The target is the Pol polyprotein of Plakobranchus ocellatus, possibly just one domain of it.

Target sequence: MAHADFRPPDYLSLQGNVAENWKSWYQQFQNFLTAKEADHKPDTVKIAMLLNCLGPESLERYNNFEFTGEEDRTSYATVIQKFERHYLGMKRTVFSRYQFWTCVKEEGRPF

Starting binder sequence: SEILYRAAPFILVLKNLVPSMSYVKAASLAIEYFKSVEPDVEDPDEKQEYLDAIRAFEEAVTDEATEELTNKAMAAN

Structure prediction before any mutation:
């Protein structure tokens, strides 16, 4: 196997333009899955990888998603759609102002 | 940082999605993942500590031990 430095992406940044951050982050995550030949892993494993790479703020968001009707919470594609709907709908700067002023509980650990 | 604190969320996501999965199986999937990622540090001693922690966790895995350690890790404040 070639010694390529295919690293998982850093945690998704919720600062600034979150919609653009999501698009860039997700492209990097897809590249990571491809580089690790992980595209064919079970959806549940891919969801666990996704949540671990996204970071704790996004894990908390995931825990608050509602899966309704015929939505399959074990489907990787469905989980991705939930995140896309959520983050692509966020407005630049409003997120930073309001979440900062409400004493953001789960900012990433310093360092 | 202990590998258990990083692995516990991974294990619990798997157990939540597939309740019939054993803790041993969930832990082995987490170990496979953490072996595949490299920490973003240049210090070879820190890299070796990471690899040693993964091996120690791997050697300790049983259903009872993994469940207990995972619950302790999630209960820590």

All structures and effects on binding described here come from computer modelling, and none has been measured.

## Design 1: Glu68Ala

Glu68, in the binder's fourth helix, has no lasting contact with the target. Replacing it with alanine leaves predicted binding about the same. Ala68 stays clear of the target too, so the lost charge probably has little bearing on the interface. The starting binder remains the best design so far.

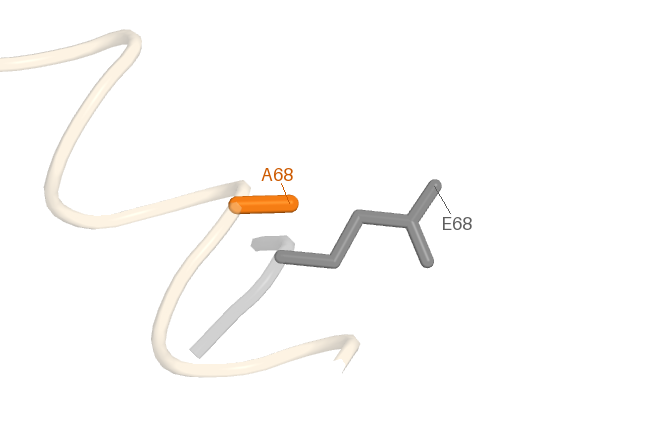
Glu68Ala has no target residue near enough to draw; in the close-ups, the old side chain is gray, the new one orange and target residues blue. Throughout, dashed lines are the polar contacts of just the one model drawn; the discussion ignores those that don't recur across predictions.

## Design 2: Glu64Asp

This mutation shortens Glu64, another binder residue in the fourth helix that makes no stable contact with the target. The design ranks about level with the start. Aspartate preserves the negative charge and finds no partner on the target, which fits the neutral result. The mutation is not kept.

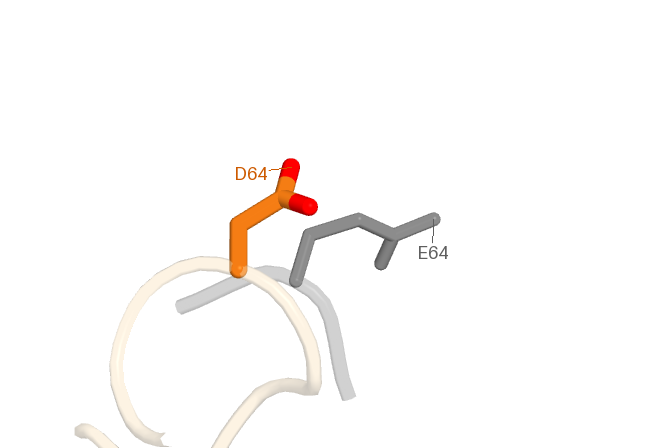
Glu64Asp, with no target residue close enough to show.

## Design 3: Leu14Phe

Leu14, in the binder's first helix, rests against Thr44, Val45 and Ala48 on a target helix. With phenylalanine here, predicted binding is much weaker.

Phe14 still meets Val45 and Ala48 but loses Thr44. The binder's second helix suffers as well: Leu29 no longer packs against the target's Val45, Glu32 loses its salt bridge to Lys41, and Tyr33 loses its hydrogen bond to Asn52. The ring is probably too bulky for the space and pushes nearby residues out of position. Leucine stays.

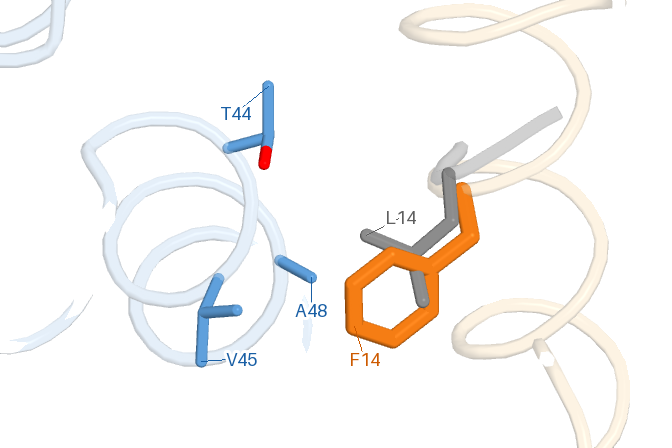
Leu14Phe beside the target's Thr44, Val45 and Ala48.

## Design 4: Thr66Val

Thr66 sits in the binder's fourth helix, without any regular contact with the target. Valine, which has a similar shape but a methyl group in place of the hydroxyl, gives a better predicted binder.

Val66 does not engage the target either, yet the interface shifts. The binder's Phe34 now packs against the target's Asn52, while Tyr33 gives up both its packing and its hydrogen bond there, and Leu17 leaves the target's Thr74. A more hydrophobic residue may alter how the binder's helices settle together, though the contacts do not establish this. Thr66Val is carried forward in the best design so far.

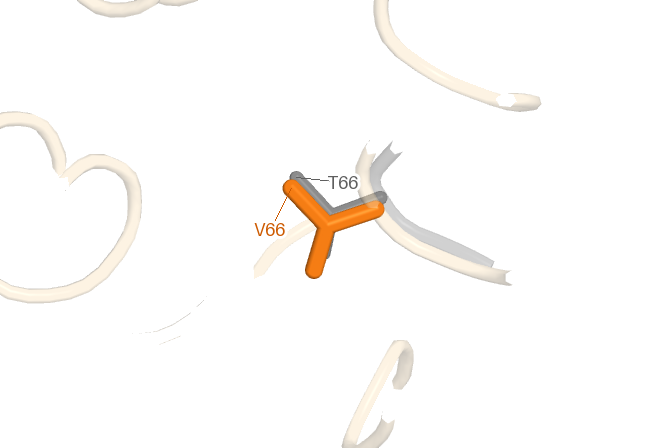
Thr66Val, too far from the target for any of its residues to be drawn.

## Design 5: Asn16His

Asn16, in the binder's first helix, hydrogen-bonds to Arg73 in a target loop through both its side chain and its backbone. Histidine makes no appreciable difference to predicted binding.

His16 retains a hydrogen bond to Arg73, but the backbone bond disappears, as does the packing of binder Leu17 against Arg73 and of binder Phe34 against Asn52. Both asparagine and histidine can accept a hydrogen bond from arginine, which may be why the swap is tolerated. Asn16 is retained.

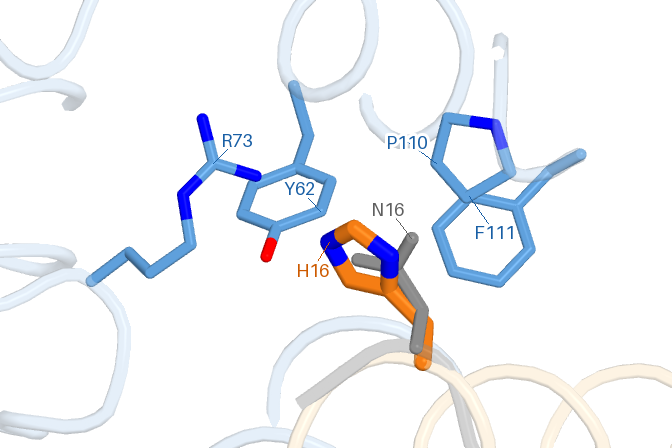
Asn16His with the target's Tyr62, Arg73, Pro110 and Phe111.

## Design 6: Phe10Leu

The ring of Phe10, in the binder's first helix, lies against the target's Ala48, Met49 and Asn52. Changing it to leucine is predicted to weaken binding sharply, and the binder can no longer be placed on the target with confidence. Leucine is also hydrophobic, so the likely loss is the broad, flat surface that the ring lays over this stretch of helix. The mutation is dropped.

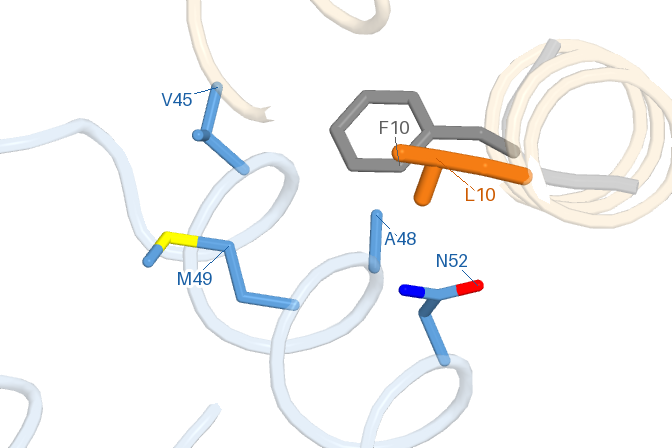
Phe10Leu next to Val45, Ala48, Met49 and Asn52 of the target.

## Design 7: Leu14Ala

Here the binder's Leu14, which covers the target's Thr44, Val45 and Ala48, is cut back to alanine. The design ranks far worse than the best design so far, and its position on the target is uncertain. A lone methyl group probably leaves a gap where leucine fills the space. Taken with the phenylalanine result, this suggests that the site needs a close fit, and Leu14 is kept.

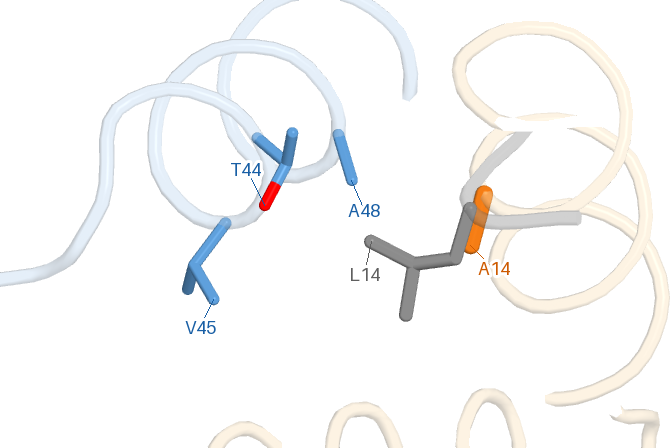
Leu14Ala and the target residues Thr44, Val45 and Ala48.

## Design 8: Val37Ala

Val37, at the end of the binder's second helix, nestles against Pro8 in a target loop and Phe32 in a target helix. With alanine in its place, predicted binding is weaker.

Ala37 only grazes Pro8 and Lys36 and no longer reaches Phe32. Elsewhere, the binder's Leu17 loses contact with the target's Arg73. Valine's branched side chain seems to supply the bulk needed to cover this small hydrophobic patch, and it stays.

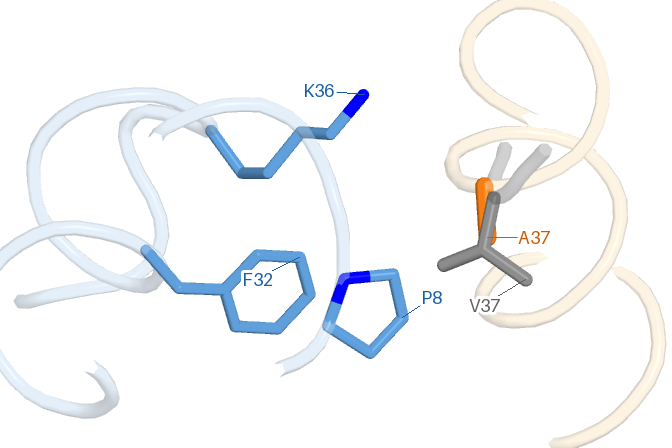
Val37Ala near the target's Pro8, Phe32 and Lys36.

## Design 9: Phe34Gln

In the best design so far, Phe34 of the binder's second helix leans on the target's Asn52. Glutamine at this position makes a much poorer predicted binder.

Although it could in principle hydrogen-bond to asparagine, Gln34 holds no consistent contact with the target. The first helix also rearranges: Leu4 gains packing against the target's Tyr11 and Asn52, but Arg6 loses its backbone hydrogen bond to Asn52, Phe10 loses its packing there, and Leu17 comes away from Arg73. Such widespread changes suggest that the ring helps hold the binder's helices in position. Phe34 is retained.

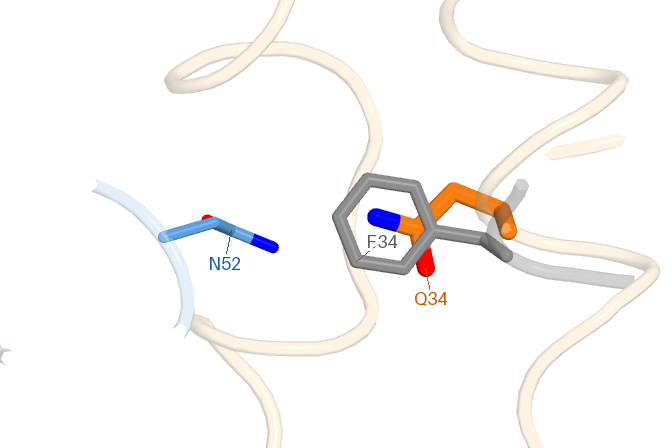
Phe34Gln beside the target's Asn52.

## Design 10: Tyr5Val

Tyr5 belongs to the binder's first helix but has no persistent contact with the target. Predicted binding is essentially unchanged when it becomes valine. Val5 makes no such contact either, so a large ring appears unnecessary here, even on a helix that forms part of the interface. The mutation is not carried forward.

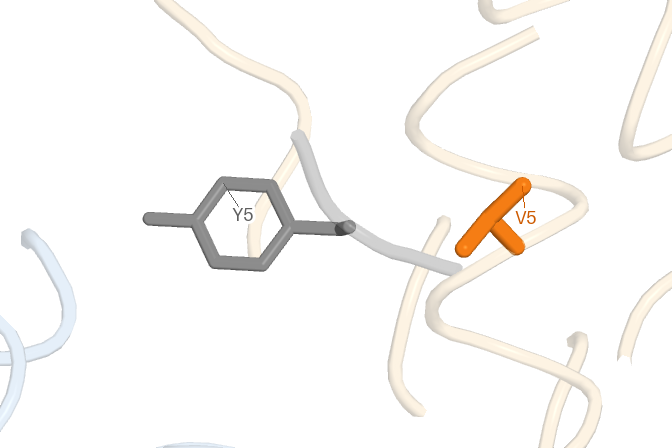
Tyr5Val, with the old binder laid onto the new pose and no target residue close enough to draw.

## Design 11: Leu14Lys

This mutation puts a long, positively charged side chain where the binder's Leu14 meets the target's Thr44, Val45 and Ala48. Predicted binding is far weaker, and no reliable arrangement of the complex emerges. Those target residues offer no negative charge, so burying lysine against them would probably cost its interactions with water and return little. The design is set aside.

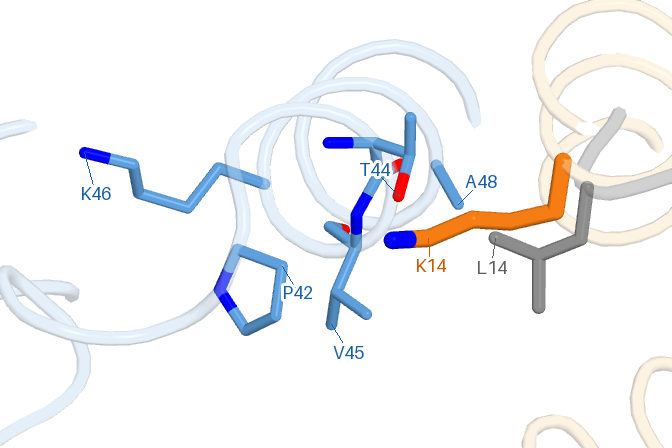
Leu14Lys laid onto the earlier design's pose, with the target's Pro42, Thr44, Val45, Lys46 and Ala48.

## Design 12: Tyr33Met

Tyr33, in the binder's second helix, spans the target's Phe32 and Met49. The methionine version ranks much worse.

Met33 keeps the contact with Met49 and makes a backbone hydrogen bond to the target's Lys36, but it loses Phe32. The binder's Leu17 gains the target's Tyr62 while losing Arg73, Leu14 slips off Thr44, and Phe34 leaves Asn52. A slender, flexible chain probably cannot bridge Phe32 and Met49 as a rigid aromatic ring does. Tyrosine stays.

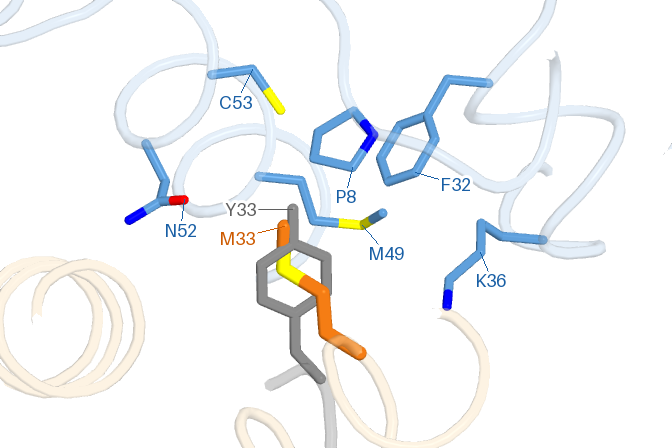
Tyr33Met among the target's Pro8, Phe32, Lys36, Met49, Asn52 and Cys53.

## Design 13: Leu17Phe

Leu17, at the end of the binder's first helix, touches the target's Thr44, Ile47 and Arg73. Enlarging it to phenylalanine is predicted to weaken binding greatly.

Phe17 keeps Thr44 and Ile47 and reaches Tyr62 and Thr74, but loses Arg73. Its neighbours in the binder pay a price, with Asn16 losing its hydrogen bonds to Arg73 and Val18 its packing against Thr44. The ring probably wedges this end of the helix away from the target, outweighing its own new contacts. The mutation is dropped.

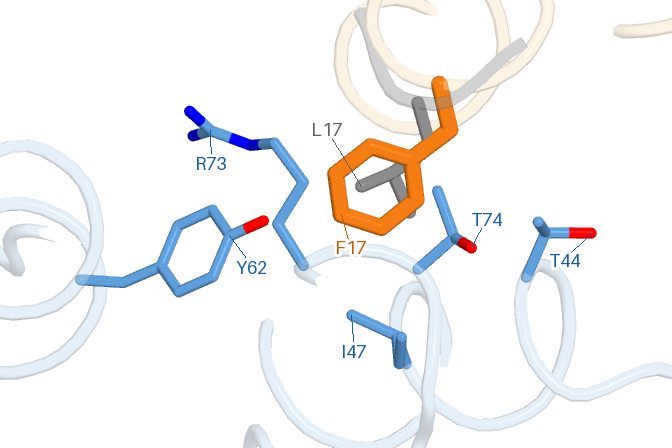
Leu17Phe with the target's Thr44, Ile47, Tyr62, Arg73 and Thr74.

## Design 14: Leu14Arg

Arginine now replaces the binder's Leu14 opposite the target's Thr44, Val45 and Ala48. The result is a far poorer predicted binder, with no dependable placement on the target. Arginine is both large and charged, so it probably combines the problems of phenylalanine and lysine. These three replacements and alanine all point to a site that suits a medium-sized hydrophobic side chain, and leucine remains.

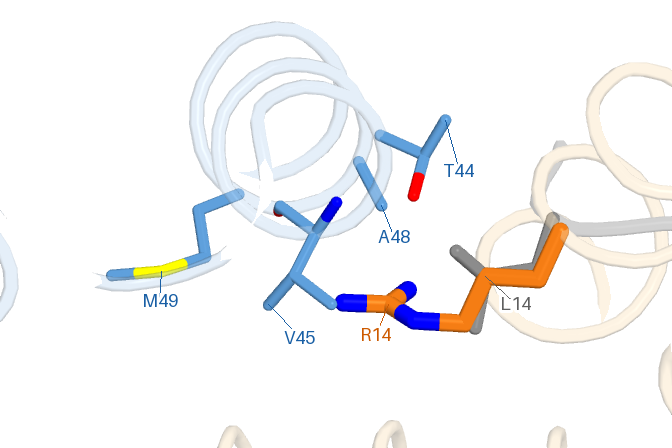
Leu14Arg laid onto the earlier design's pose, beside the target's Thr44, Val45, Ala48 and Met49.

## Design 15: Ala53Gly

Ala53 lies in the binder's third helix and has no sustained contact with the target. Removing its methyl group is predicted to strengthen binding.

Gly53 makes no contact either, and the interface offers no explanation for the gain. Glycine usually destabilizes helices, so this result is a poor basis for a general rule. Ala53Gly joins Thr66Val in the best design so far.

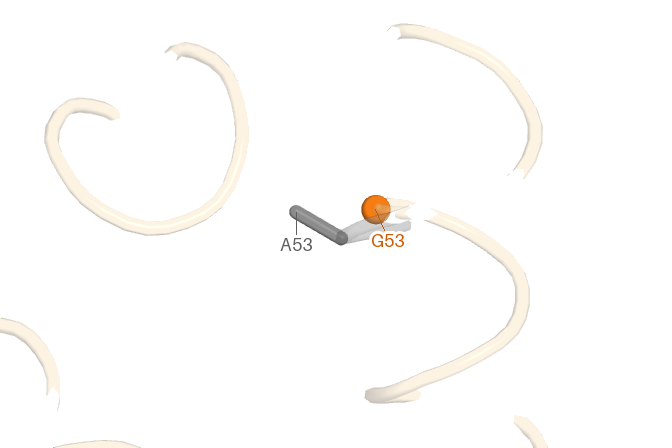
Ala53Gly, with no target residue near enough to appear.

## Design 16: Leu29Phe

In the best design so far, Leu29 of the binder's second helix only brushes the target's Val45. With phenylalanine here, predicted binding is much weaker.

Phe29 does pack against Val45, but the binder's Phe34 loses its contact with the target's Asn52. The larger ring may shift the second helix, although these contact changes alone hardly account for so large a drop. Leu29 is kept.

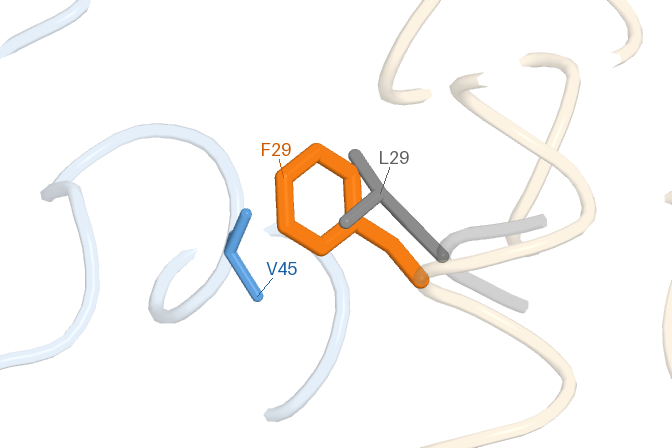
Leu29Phe next to the target's Val45.

## Design 17: Pro9Gln

Pro9, in the binder's first helix, makes only glancing contact with the target's Leu59. The design with glutamine here ranks better.

Gln9 hydrogen-bonds to the target's Asn52 and to the backbone of Leu51, and it packs against Asn52 and Leu59. Further hydrogen bonds appear from binder Glu2 to target Tyr11, from binder Arg6 to the backbone of target Asn52, and from the backbone of binder Val37 to target Arg7. Glutamine's long side chain and amide tip probably suit polar groups that proline cannot satisfy. Removing proline may also make the helix more regular. Pro9Gln is added to the best design so far.

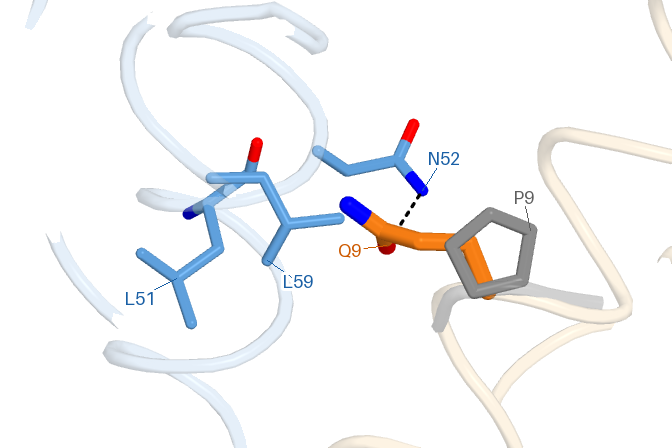
Pro9Gln with the target's Leu51, Asn52 and Leu59.

## Design 18: Glu64Asp

Glu64Asp is tested again, now alongside Thr66Val, Ala53Gly and Pro9Gln. The binder's Glu64, in the fourth helix, still has no stable partner on the target. Predicted binding hardly moves. Asp64 also stays out of the interface, which likely explains the result, and although binder Leu17 regains contact with the target's Arg73, no clear benefit follows. Glutamate is retained.

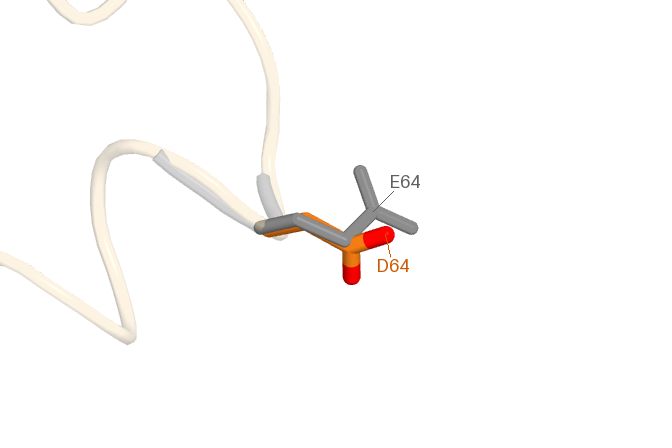
Glu64Asp in the updated binder, with no target residue close enough to draw.

## Design 19: Glu38Asn

Glu38, in the loop after the binder's second helix, hydrogen-bonds through its backbone to the target's Arg7. Swapping it for uncharged asparagine yields a design that ranks about the same.

Asn38 has no lasting target contact. The binder's Val37 also loses its backbone bond to Arg7, and Phe34 leaves Asn52, while Arg6 gains packing against the target's Tyr11 and Leu17 against Arg73. These changes may offset one another, or the bonds to Arg7 may contribute little. The mutation is not kept.

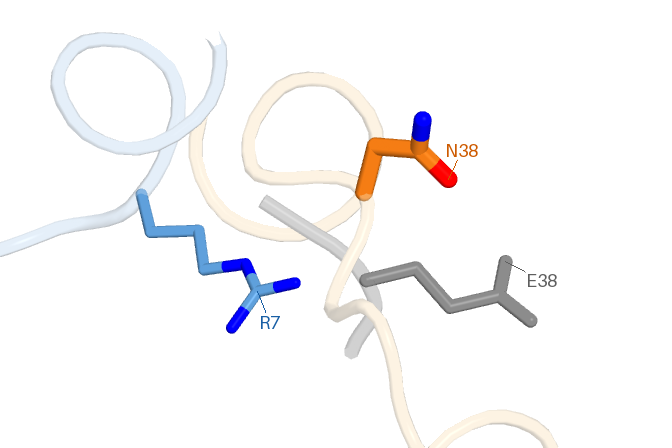
Glu38Asn near the target's Arg7.

## The final design and what the target favors

The best design overall is Design 17, which carries Pro9Gln, Ala53Gly and Thr66Val. It ranks far better than the starting binder, and its interface is predicted with confidence.

Final binder sequence: SEILYRAAQFILVLKNLVPSMSYVKAASLAIEYFKSVEPDVEDPDEKQEYLDGIRAFEEAVTDEAVEELTNKAMAAN

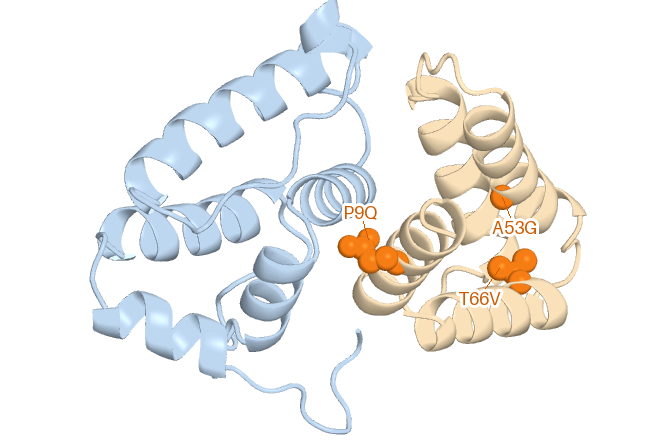
The final complex, with the target in pale blue, the binder in pale orange and the side chains that differ from the start as orange spheres.

The predictions favor a closely fitted hydrophobic face on the binder's first helix, laid along the target helix from Thr44 to Asn52. They favor an aromatic ring at binder position 10 over Ala48, Met49 and Asn52, and leucine at positions 14 and 17 on either side of Thr44. Val13 and Val18 complete this face but are untested. On the second helix, the preferred residues are aromatic Tyr33 against the target's Phe32 and Met49, aromatic Phe34 beside Asn52, and branched Val37 against Pro8 and Phe32.

Polar side chains suit the edges. Glutamine at binder position 9 is favored for reaching the target's Leu51 backbone and Asn52, and either asparagine or histidine at position 16 can partner Arg73. The binder's Glu32 forms a modelled salt bridge with the target's Lys41, though it is never mutated.

Away from the target, the changes tried at binder positions 5, 64 and 68 matter little, while Val66 and Gly53 are favored for reasons that remain unclear. At the interface, the predictions argue against phenylalanine in place of leucine at 14, 17 or 29, positive charge at 14, alanine at 14 or 37, and the loss of the rings at 10, 33 or 34.